The starting design was a nanobody of 113 residues, modelled against a DUF4442 domain-containing protein from bacteria. Residue numbers simply count along each chain as shown, so they do not follow an antibody numbering scheme.

Target sequence: MNRLRKLFTERTRESFSLRWFGLTKIPLLSYVGISVAEVSPERMVVRIPLRRRTRNHLGSMYFGVLCVGADCAAGALAMYLIRRQPEHIALVFKDFNAGFLKRAEGEVEFCCSQGKEIADLVAQAAASDERVERQVEVIATVPSSGLEPVARFKLTLSLKKRAKPGQSGQAIAAS
Starting nanobody: QVQLQESGGGLVQPGGSLRLSCAASGTTVSSDIMGWYRQAPGKERELVASIKYSGYAYYAESVEGRFTISRDNVKNTLYLQMNSLKPEDTAMYYCRDMTRDSWGQGTQVTVSS

The two are predicted to dock like this:
Amino acid sequence: MNRLRKLFTERTRESFSLRWFGLTKIPLLSYVGISVAEVSPERMVVRIPLRRRTRNHLGSMYFGVLCVGADCAAGALAMYLIRRQPEHIALVFKDFNAGFLKRAEGEVEFCCSQGKEIADLVAQAAASDERVERQVEVIATVPSSGLEPVARFKLTLSLKKRAKPGQSGQAIAAS
Amino acid sequence: QVQLQESGGGLVQPGGSLRLSCAASGTTVSSDIMGWYRQAPGKERELVASIKYSGYAYYAESVEGRFTISRDNVKNTLYLQMNSLKPEDTAMYYCRDMTRDSWGQGTQVTVSS
């Protein structure tokens, strides 16, 4: 009972956190109406509704919005895992590959299920000063339409431990 | 690399039941989405049922109410319980890891009197 309540509260916190991040840092996330549907150390599922703001001229979800969803699924999972350890770790995506398979004619869910692999990458980044990278996959589905993937994304997650604010300047000044 | 092996197909009379199984190997990580497809001779392969890791399931209209998809995430095994079988259900049945886009070799289901 306490474990189930904790998981529900964590989903709500992560969805609020993602929306707040959108309002303050990346307004496009707020504009497309993204939310967290599932979160755990192993996986992240985010949703984007099919609305006028997210549709293309043919009534399907605009492919740029699908890319936003994929970016968020992998990025939100990685950030969730980074926040669960003490080191400051910078996150970027080195590349982004998209395969569009079917028209997305409903609300889309974006799933990244590689939380264990990402947690290992976070631990590697925390343990050294080296940049570490791993390709991750995000699958987009329309649950109302049978769960066949509508798009498949491969993103290369690139992590590097950073000094606390101000310490990287010392290293530059010494050289 | 994921390998999928189907079992449980065979010959059954109309109205009968079969339970298909699909064992996944080559990984300990369960797939997010698994599914069963079928292909009758001269027809295109079609989705029969699919299921998320969470247990949320989708069924093709032609099999809804008669077939039940399930999964065991610990054993990494996918199942299809097929009840009230009809001659129209005769096909090769394929297991698919829909996340990794991997296919099994198929198991034949034949419904004939």

In the modelled complex, all three binding loops of the nanobody faced the target, helped by two framework residues. From the first loop, D32 formed a salt bridge with target R43, and I33 rested against target L147. The second loop supplied S50, whose side chain hydrogen-bonded to the backbone of target G146, and K52, which formed a salt bridge with target E109. Nearby, Y53 lay against target R43, and Y58 covered target S145 and G146. In the third loop, M98 sat against target E148 and P149, while R96 lay close to target R152, with two positive charges facing each other. Framework residues Y37 and L47 touched target E148 and G146. Structures and effects alike were computed, the effects from interface scores, and nothing was measured by experiment.

The first mutant carried K52F in the second loop. K52 paired its positive charge with target E109 and also touched target L147. The mutant was inferior by the score, so K52 stayed in the parent sequence. The model gave no reliable placement for F52, but a bulky, nonpolar ring was probably a poor neighbour for the acidic E109.

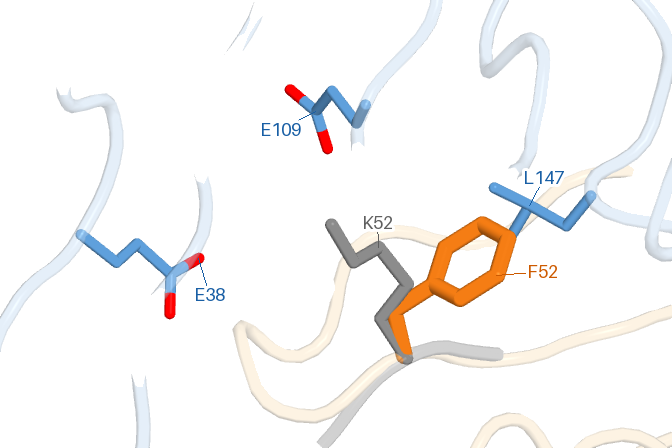
Close-up of K52F laid onto the earlier design's pose, with the old side chain in gray, the new one in orange and target residues E38, E109 and L147 in blue. Each close-up shows one of several predicted models, with close polar atoms joined by dashes; the text goes by what most predictions agree on, which may be fewer bonds.

The next mutation, R96K, was in the third loop, where R96 sat near target R152 and shared its positive charge. This mutant was predicted to bind better than the parent sequence, and K96 was carried forward. K96 held no lasting contact with the target. Lysine is still positive, so the gain may reflect an eased repulsion rather than a new attraction.

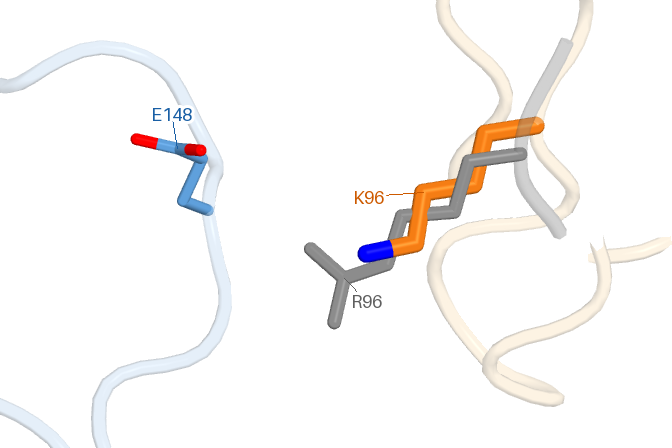
Close-up of R96K, with target residue E148 drawn.

S50Q then tested the second-loop serine that hydrogen-bonded to the backbone of target G146 and touched target L147. Glutamine is also polar, but much longer. By the score the mutant was far inferior to the parent sequence, and S50 was kept. Q50 could not be placed with confidence; its extra length may simply have been too much for this spot.

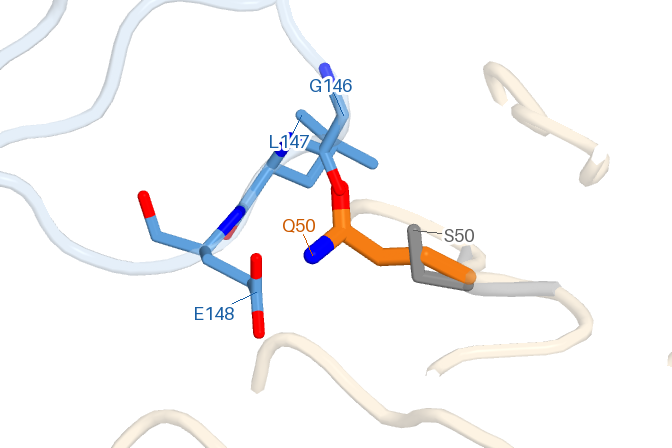
Close-up of S50Q laid onto the earlier design's pose, with target residues G146, L147 and E148 drawn.

S50L put a nonpolar side chain at the same position, in place of the serine that served both G146 and L147 on the target. The mutant was predicted to bind much worse, and the parent sequence was unchanged. No trustworthy position emerged for L50. Leucine cannot make the serine's hydrogen bond, and it is also bulkier, so either property could have contributed.

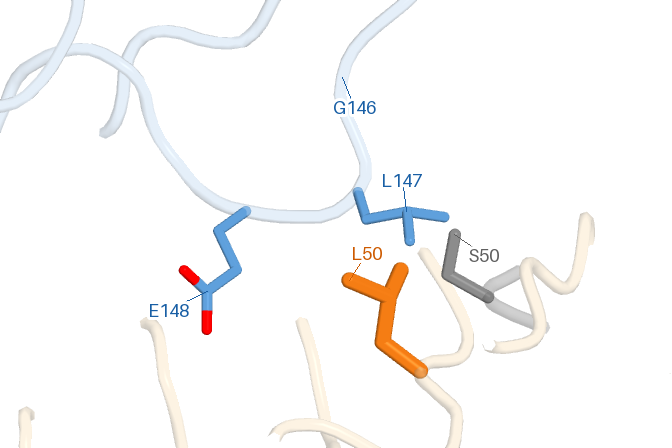
Close-up of S50L, with target residues G146, L147 and E148 drawn.

Three mutations came together next: D32W, K52M and Y58Q. In the parent sequence of this stage, D32 no longer had a lasting target contact, K52 still paired with target E109 and touched L147, and Y58 covered target S145 and G146. The triple mutant was much inferior by the score and was set aside. None of the three new side chains was placed reliably, and the loss cannot be assigned to any one of them.

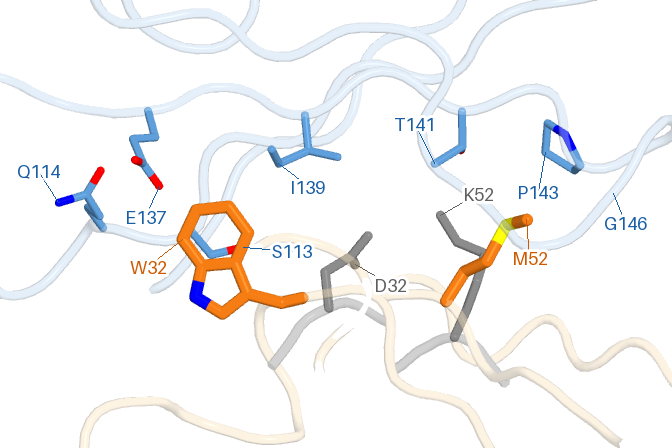
Close-up of K52M and D32W, with target residues S113, Q114, E137, I139, T141, P143 and G146 drawn.

Y53F removed only a hydroxyl group from the second-loop tyrosine, which had lain against target R43. The mutant was superior to its parent by the score, and F53 entered the parent sequence. The ring now touched target E38, R43, V45 and C111, while the backbone of binder S31 gained a hydrogen bond to target R43. The broader contact of an aromatic, nonpolar ring is a likely reason.

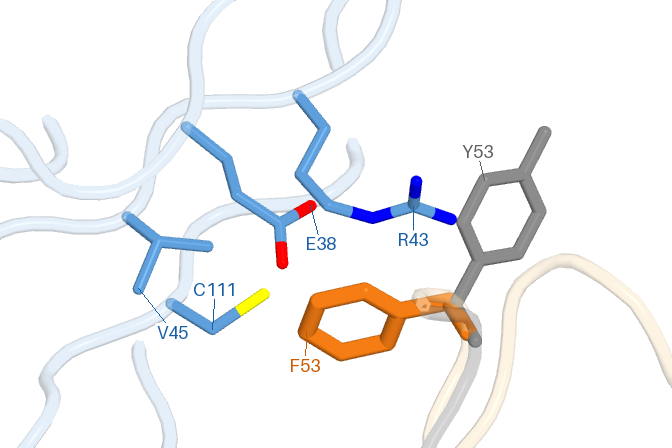
Close-up of Y53F, with target residues E38, R43, V45 and C111 drawn.

Another triple mutant combined S30G, I33L and Y56W. S30 had no steady contact, I33 rested on target L147, and Y56 touched target P143 and L147 while its side chain hydrogen-bonded to the backbone of P143. The prediction was for much worse binding, so all three mutations were dropped. With no dependable placement for the new residues, the contacts do not show which change did the harm.

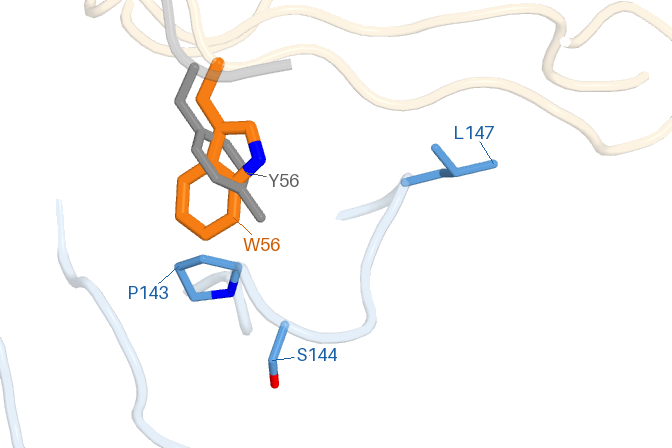
Close-up of Y56W, with target residues P143, S144 and L147 drawn.

S50V, F53L and Y58F followed as a set, all in the second loop. S50 held the G146 backbone and touched L147, F53 spread over target E38, R43, V45 and C111, and Y58 covered target S144, S145 and G146. By the score this mutant fell far below the parent sequence, which stayed as it was. The new side chains had no confident placement. Losing serine's polarity and the aromatic ring at position 53 may both have mattered, but the set does not separate them.

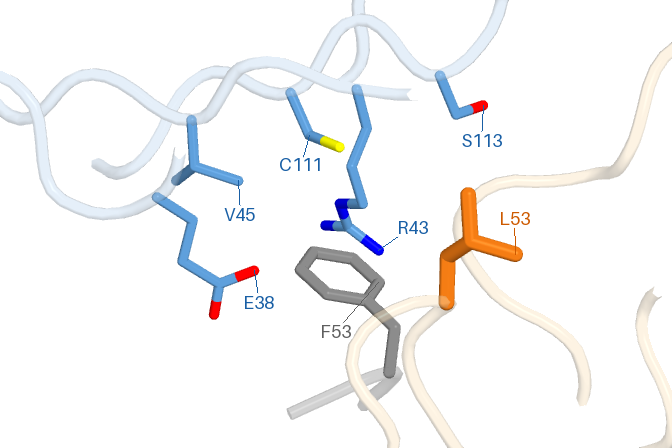
Close-up of F53L, with target residues E38, R43, V45, C111 and S113 drawn.

M34W changed a first-loop residue that had no steady contact with the target. The mutant was predicted to bind about as well as the parent sequence, and M34 was retained. W34 did not reach the target either, which fits the lack of a clear effect.

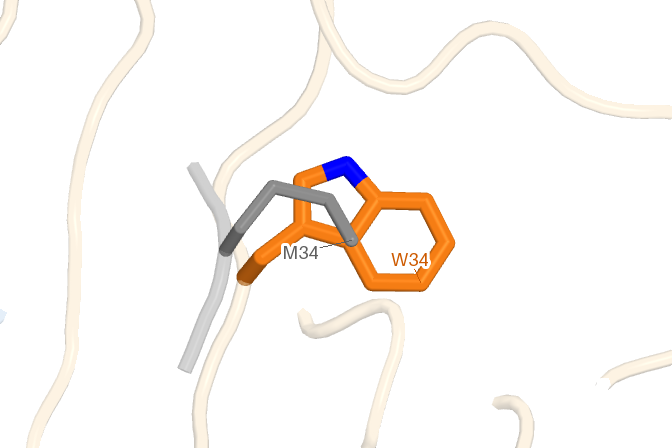
Close-up of M34W, where no target residue is close enough to be drawn.

M34W then returned together with K52N and F53Y. M34 was still out of reach of the target, K52 held its salt bridge with target E109 and its contact with L147, and F53 covered target E38, R43, V45 and C111. This triple mutant was superior by the score, and all three mutations joined the parent sequence. N52 kept the L147 contact without the salt bridge. Y53 touched R43, V45 and C111, its backbone hydrogen-bonded to R43, and it gained a hydrogen bond to E109, which phenylalanine could not make. S54 also gained a hydrogen bond to target E38, whereas the S31 backbone bond to R43 was lost. The polar links may have helped, but the gain belongs to the set.

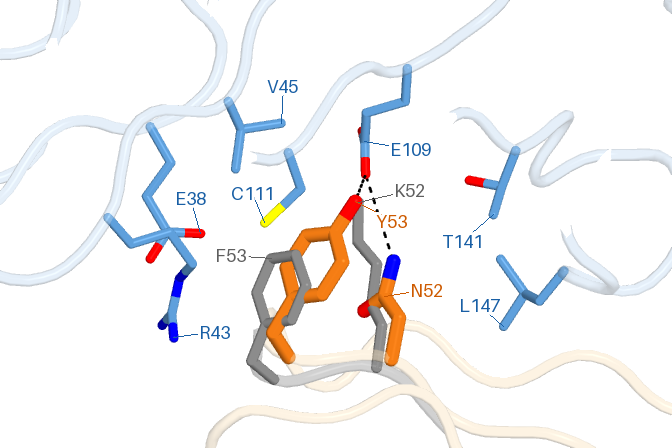
Close-up of F53Y and K52N, with target residues E38, R43, V45, E109, C111, T141 and L147 drawn.

S50G, T99N and D101N were tried together. S50 held the G146 backbone and touched L147, T99 used its backbone to hydrogen-bond to target R152, and D101 only grazed R152. The score put this mutant roughly level with the parent sequence, which was left unchanged. G50 kept just a slight contact with L147, while N99 added a hydrogen bond to target S113 and a contact with I139, and N101 settled against R152. Elsewhere, S54 lost its bond to E38. Gains and losses may have offset each other.

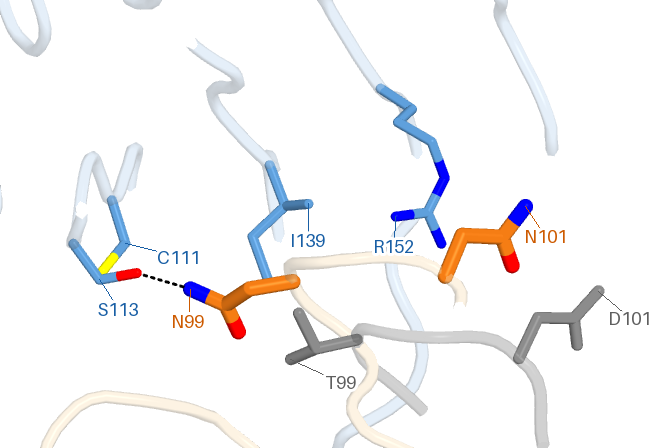
Close-up of T99N and D101N, with target residues C111, S113, I139 and R152 drawn.

S50T was a subtle test, since threonine keeps serine's hydroxyl and adds one methyl group. S50 still bonded to the backbone of target G146 and touched L147. The mutant was predicted to bind much worse, and serine remained. T50 had no reliable placement, but the added bulk is a plausible cause.

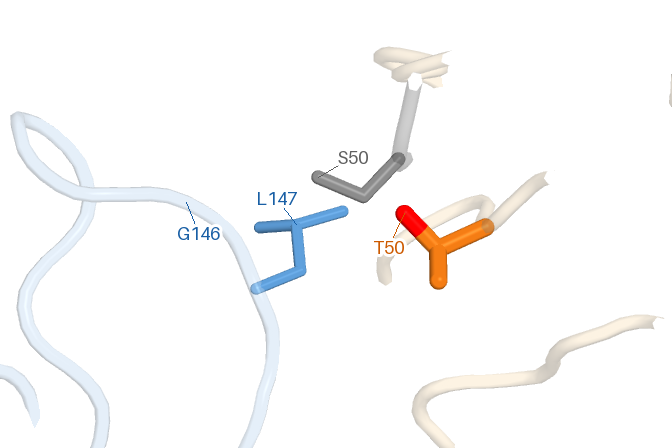
Close-up of S50T, with target residues G146 and L147 drawn.

The next mutant joined S31E, S54H and T99W. S31 made slight contact with target R43 and S113, S54 hydrogen-bonded to target E38, and the backbone of T99 bonded to target R152. By the score it was greatly inferior, and none of the mutations was kept. The new side chains could not be placed confidently, so the cause stays open.

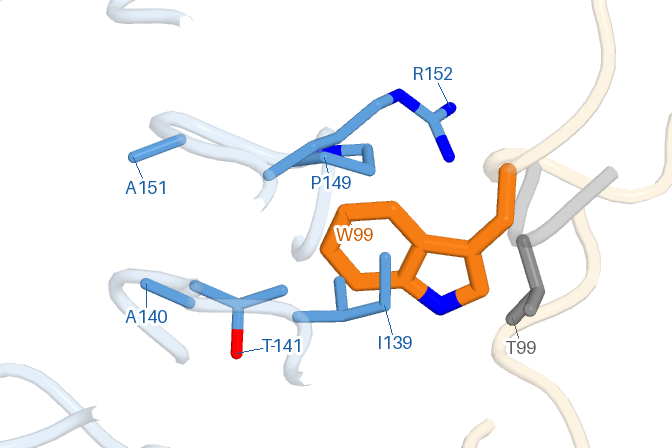
Close-up of T99W laid onto the earlier design's pose, with target residues I139, A140, T141, P149, A151 and R152 drawn.

I33L was then tested alone, exchanging one nonpolar side chain for another of equal size but different shape. I33 had rested on target L147. The mutant was predicted to bind worse, so I33 stayed. L33 touched target T141 and P149 instead, M98 moved onto L147, and S54 lost its hydrogen bond to E38. That lost polar link is one possible reason.

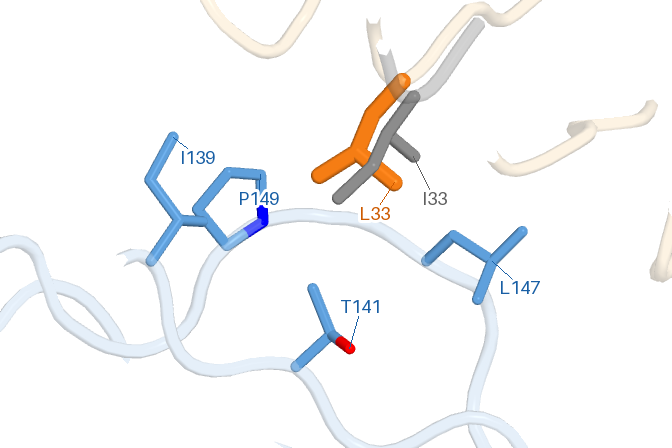
Close-up of I33L, with target residues I139, T141, L147 and P149 drawn.

N52T replaced the asparagine that touched target L147 with a smaller polar residue. The result was far inferior by the score, and N52 was kept. T52 was not placed with confidence, and the contacts do not explain so large a drop.

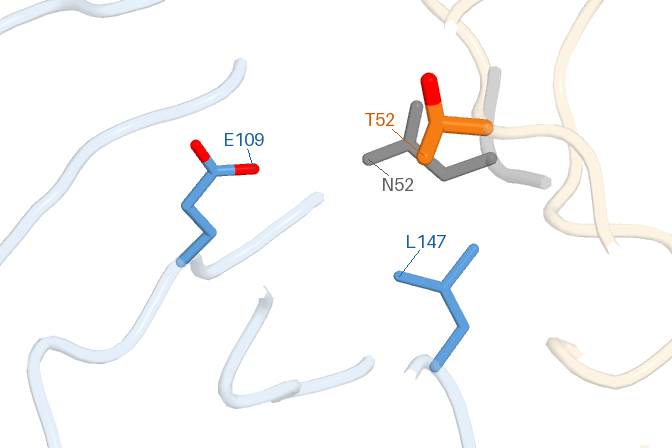
Close-up of N52T, with target residues E109 and L147 drawn.

N52K restored the original lysine, this time in the newer parent sequence, where N52 touched target L147. The mutant was predicted to bind much worse, and asparagine held its place. K52 did regain the salt bridge with target E109 and the L147 contact. However, it also lay near the like charge of target R47, and S54 lost its bond to E38. Those costs may have outweighed the salt bridge.

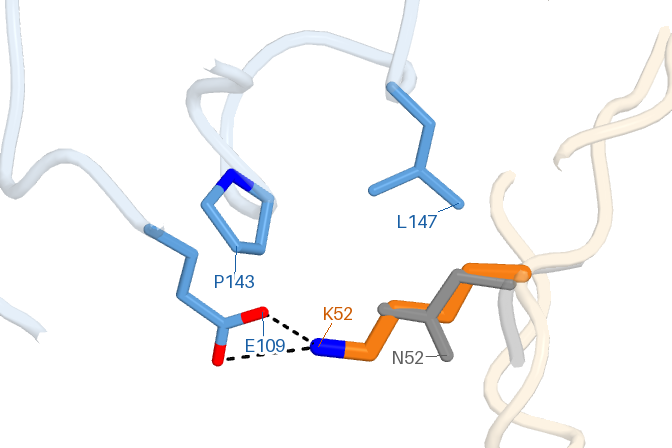
Close-up of N52K, with target residues E109, P143 and L147 drawn.

S50D, I51G and Y56H were combined in one mutant. S50 held the G146 backbone and touched L147, I51 made a slight contact with L147, and Y56 touched P143 and L147 while bonding to the P143 backbone. Its score was far inferior, and the parent sequence stood. The nanobody was modelled in a different pose, with D50 hydrogen-bonded to target Y80 and in a salt bridge with target R84, while G51 and H56 had no steady contact. The new acid may have favoured that basic site, though the triple mutant cannot prove it.

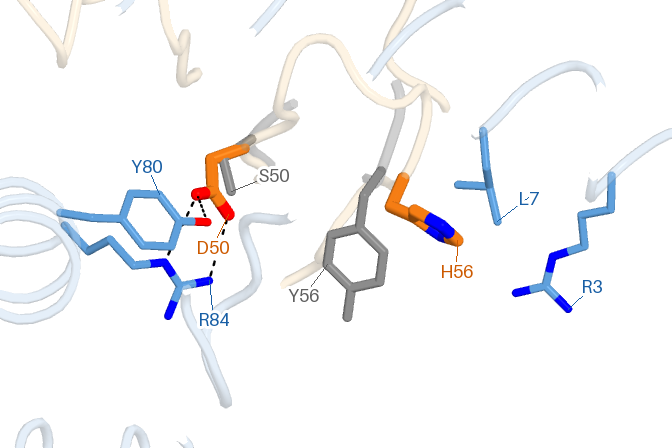
Close-up of S50D and Y56H, with the old binder laid onto the new pose and target residues R3, L7, Y80 and R84 drawn.

The best design overall was therefore the parent sequence established by M34W, K52N and F53Y on top of R96K. Position 53 had returned to its original tyrosine, so three mutations separated this design from the start: M34W, K52N and R96K. It was predicted to bind far better than the starting design, with moderate confidence in its modelled interface.

Final nanobody: QVQLQESGGGLVQPGGSLRLSCAASGTTVSSDIWGWYRQAPGKERELVASINYSGYAYYAESVEGRFTISRDNVKNTLYLQMNSLKPEDTAMYYCKDMTRDSWGQGTQVTVSS

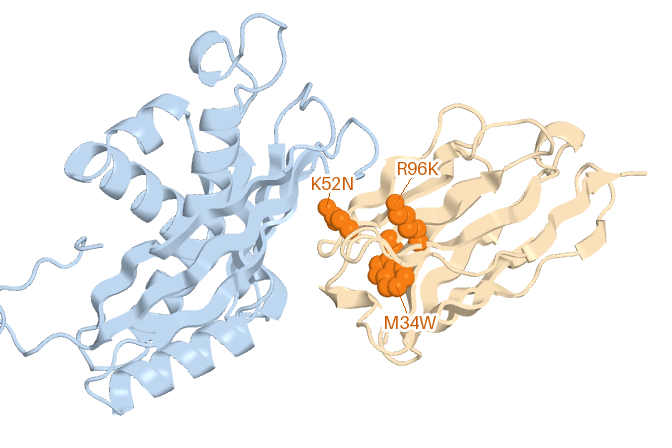
The whole final complex, with the target in pale blue, the binder in pale orange and the side chains that differ from the start as orange spheres.

Taken together, the predictions favor a second loop that is small and polar at its centre, with aromatic residues around it. Position 50 wants serine, which bonds to the target's G146 backbone beside L147. Glutamine, leucine and threonine were all predicted to be much worse there on their own, and glycine came out level only alongside other mutations. Position 52 favors asparagine in the final setting, where both threonine and lysine scored far lower; a salt bridge with E109 was no guarantee of a better score. Position 53 favors an aromatic ring over R43, V45 and C111. Phenylalanine beat tyrosine early on, but tyrosine returned within a better set, so the choice between them depends on context or remains unsettled.

Position 33 favors isoleucine against L147 over leucine. Tyrosines at 56 and 58 covered the target's 143 to 147 stretch, and their replacements appeared only in much worse sets, so keeping them is cautious advice rather than a proven need. Near R152, lysine at position 96 was favored over arginine, and the backbone of T99 supplied a hydrogen bond. W34 made no steady target contact and had no clear effect alone. The predictions advise against added bulk at position 50, and against judging a mutation by one attractive new contact without checking what its neighbours lose.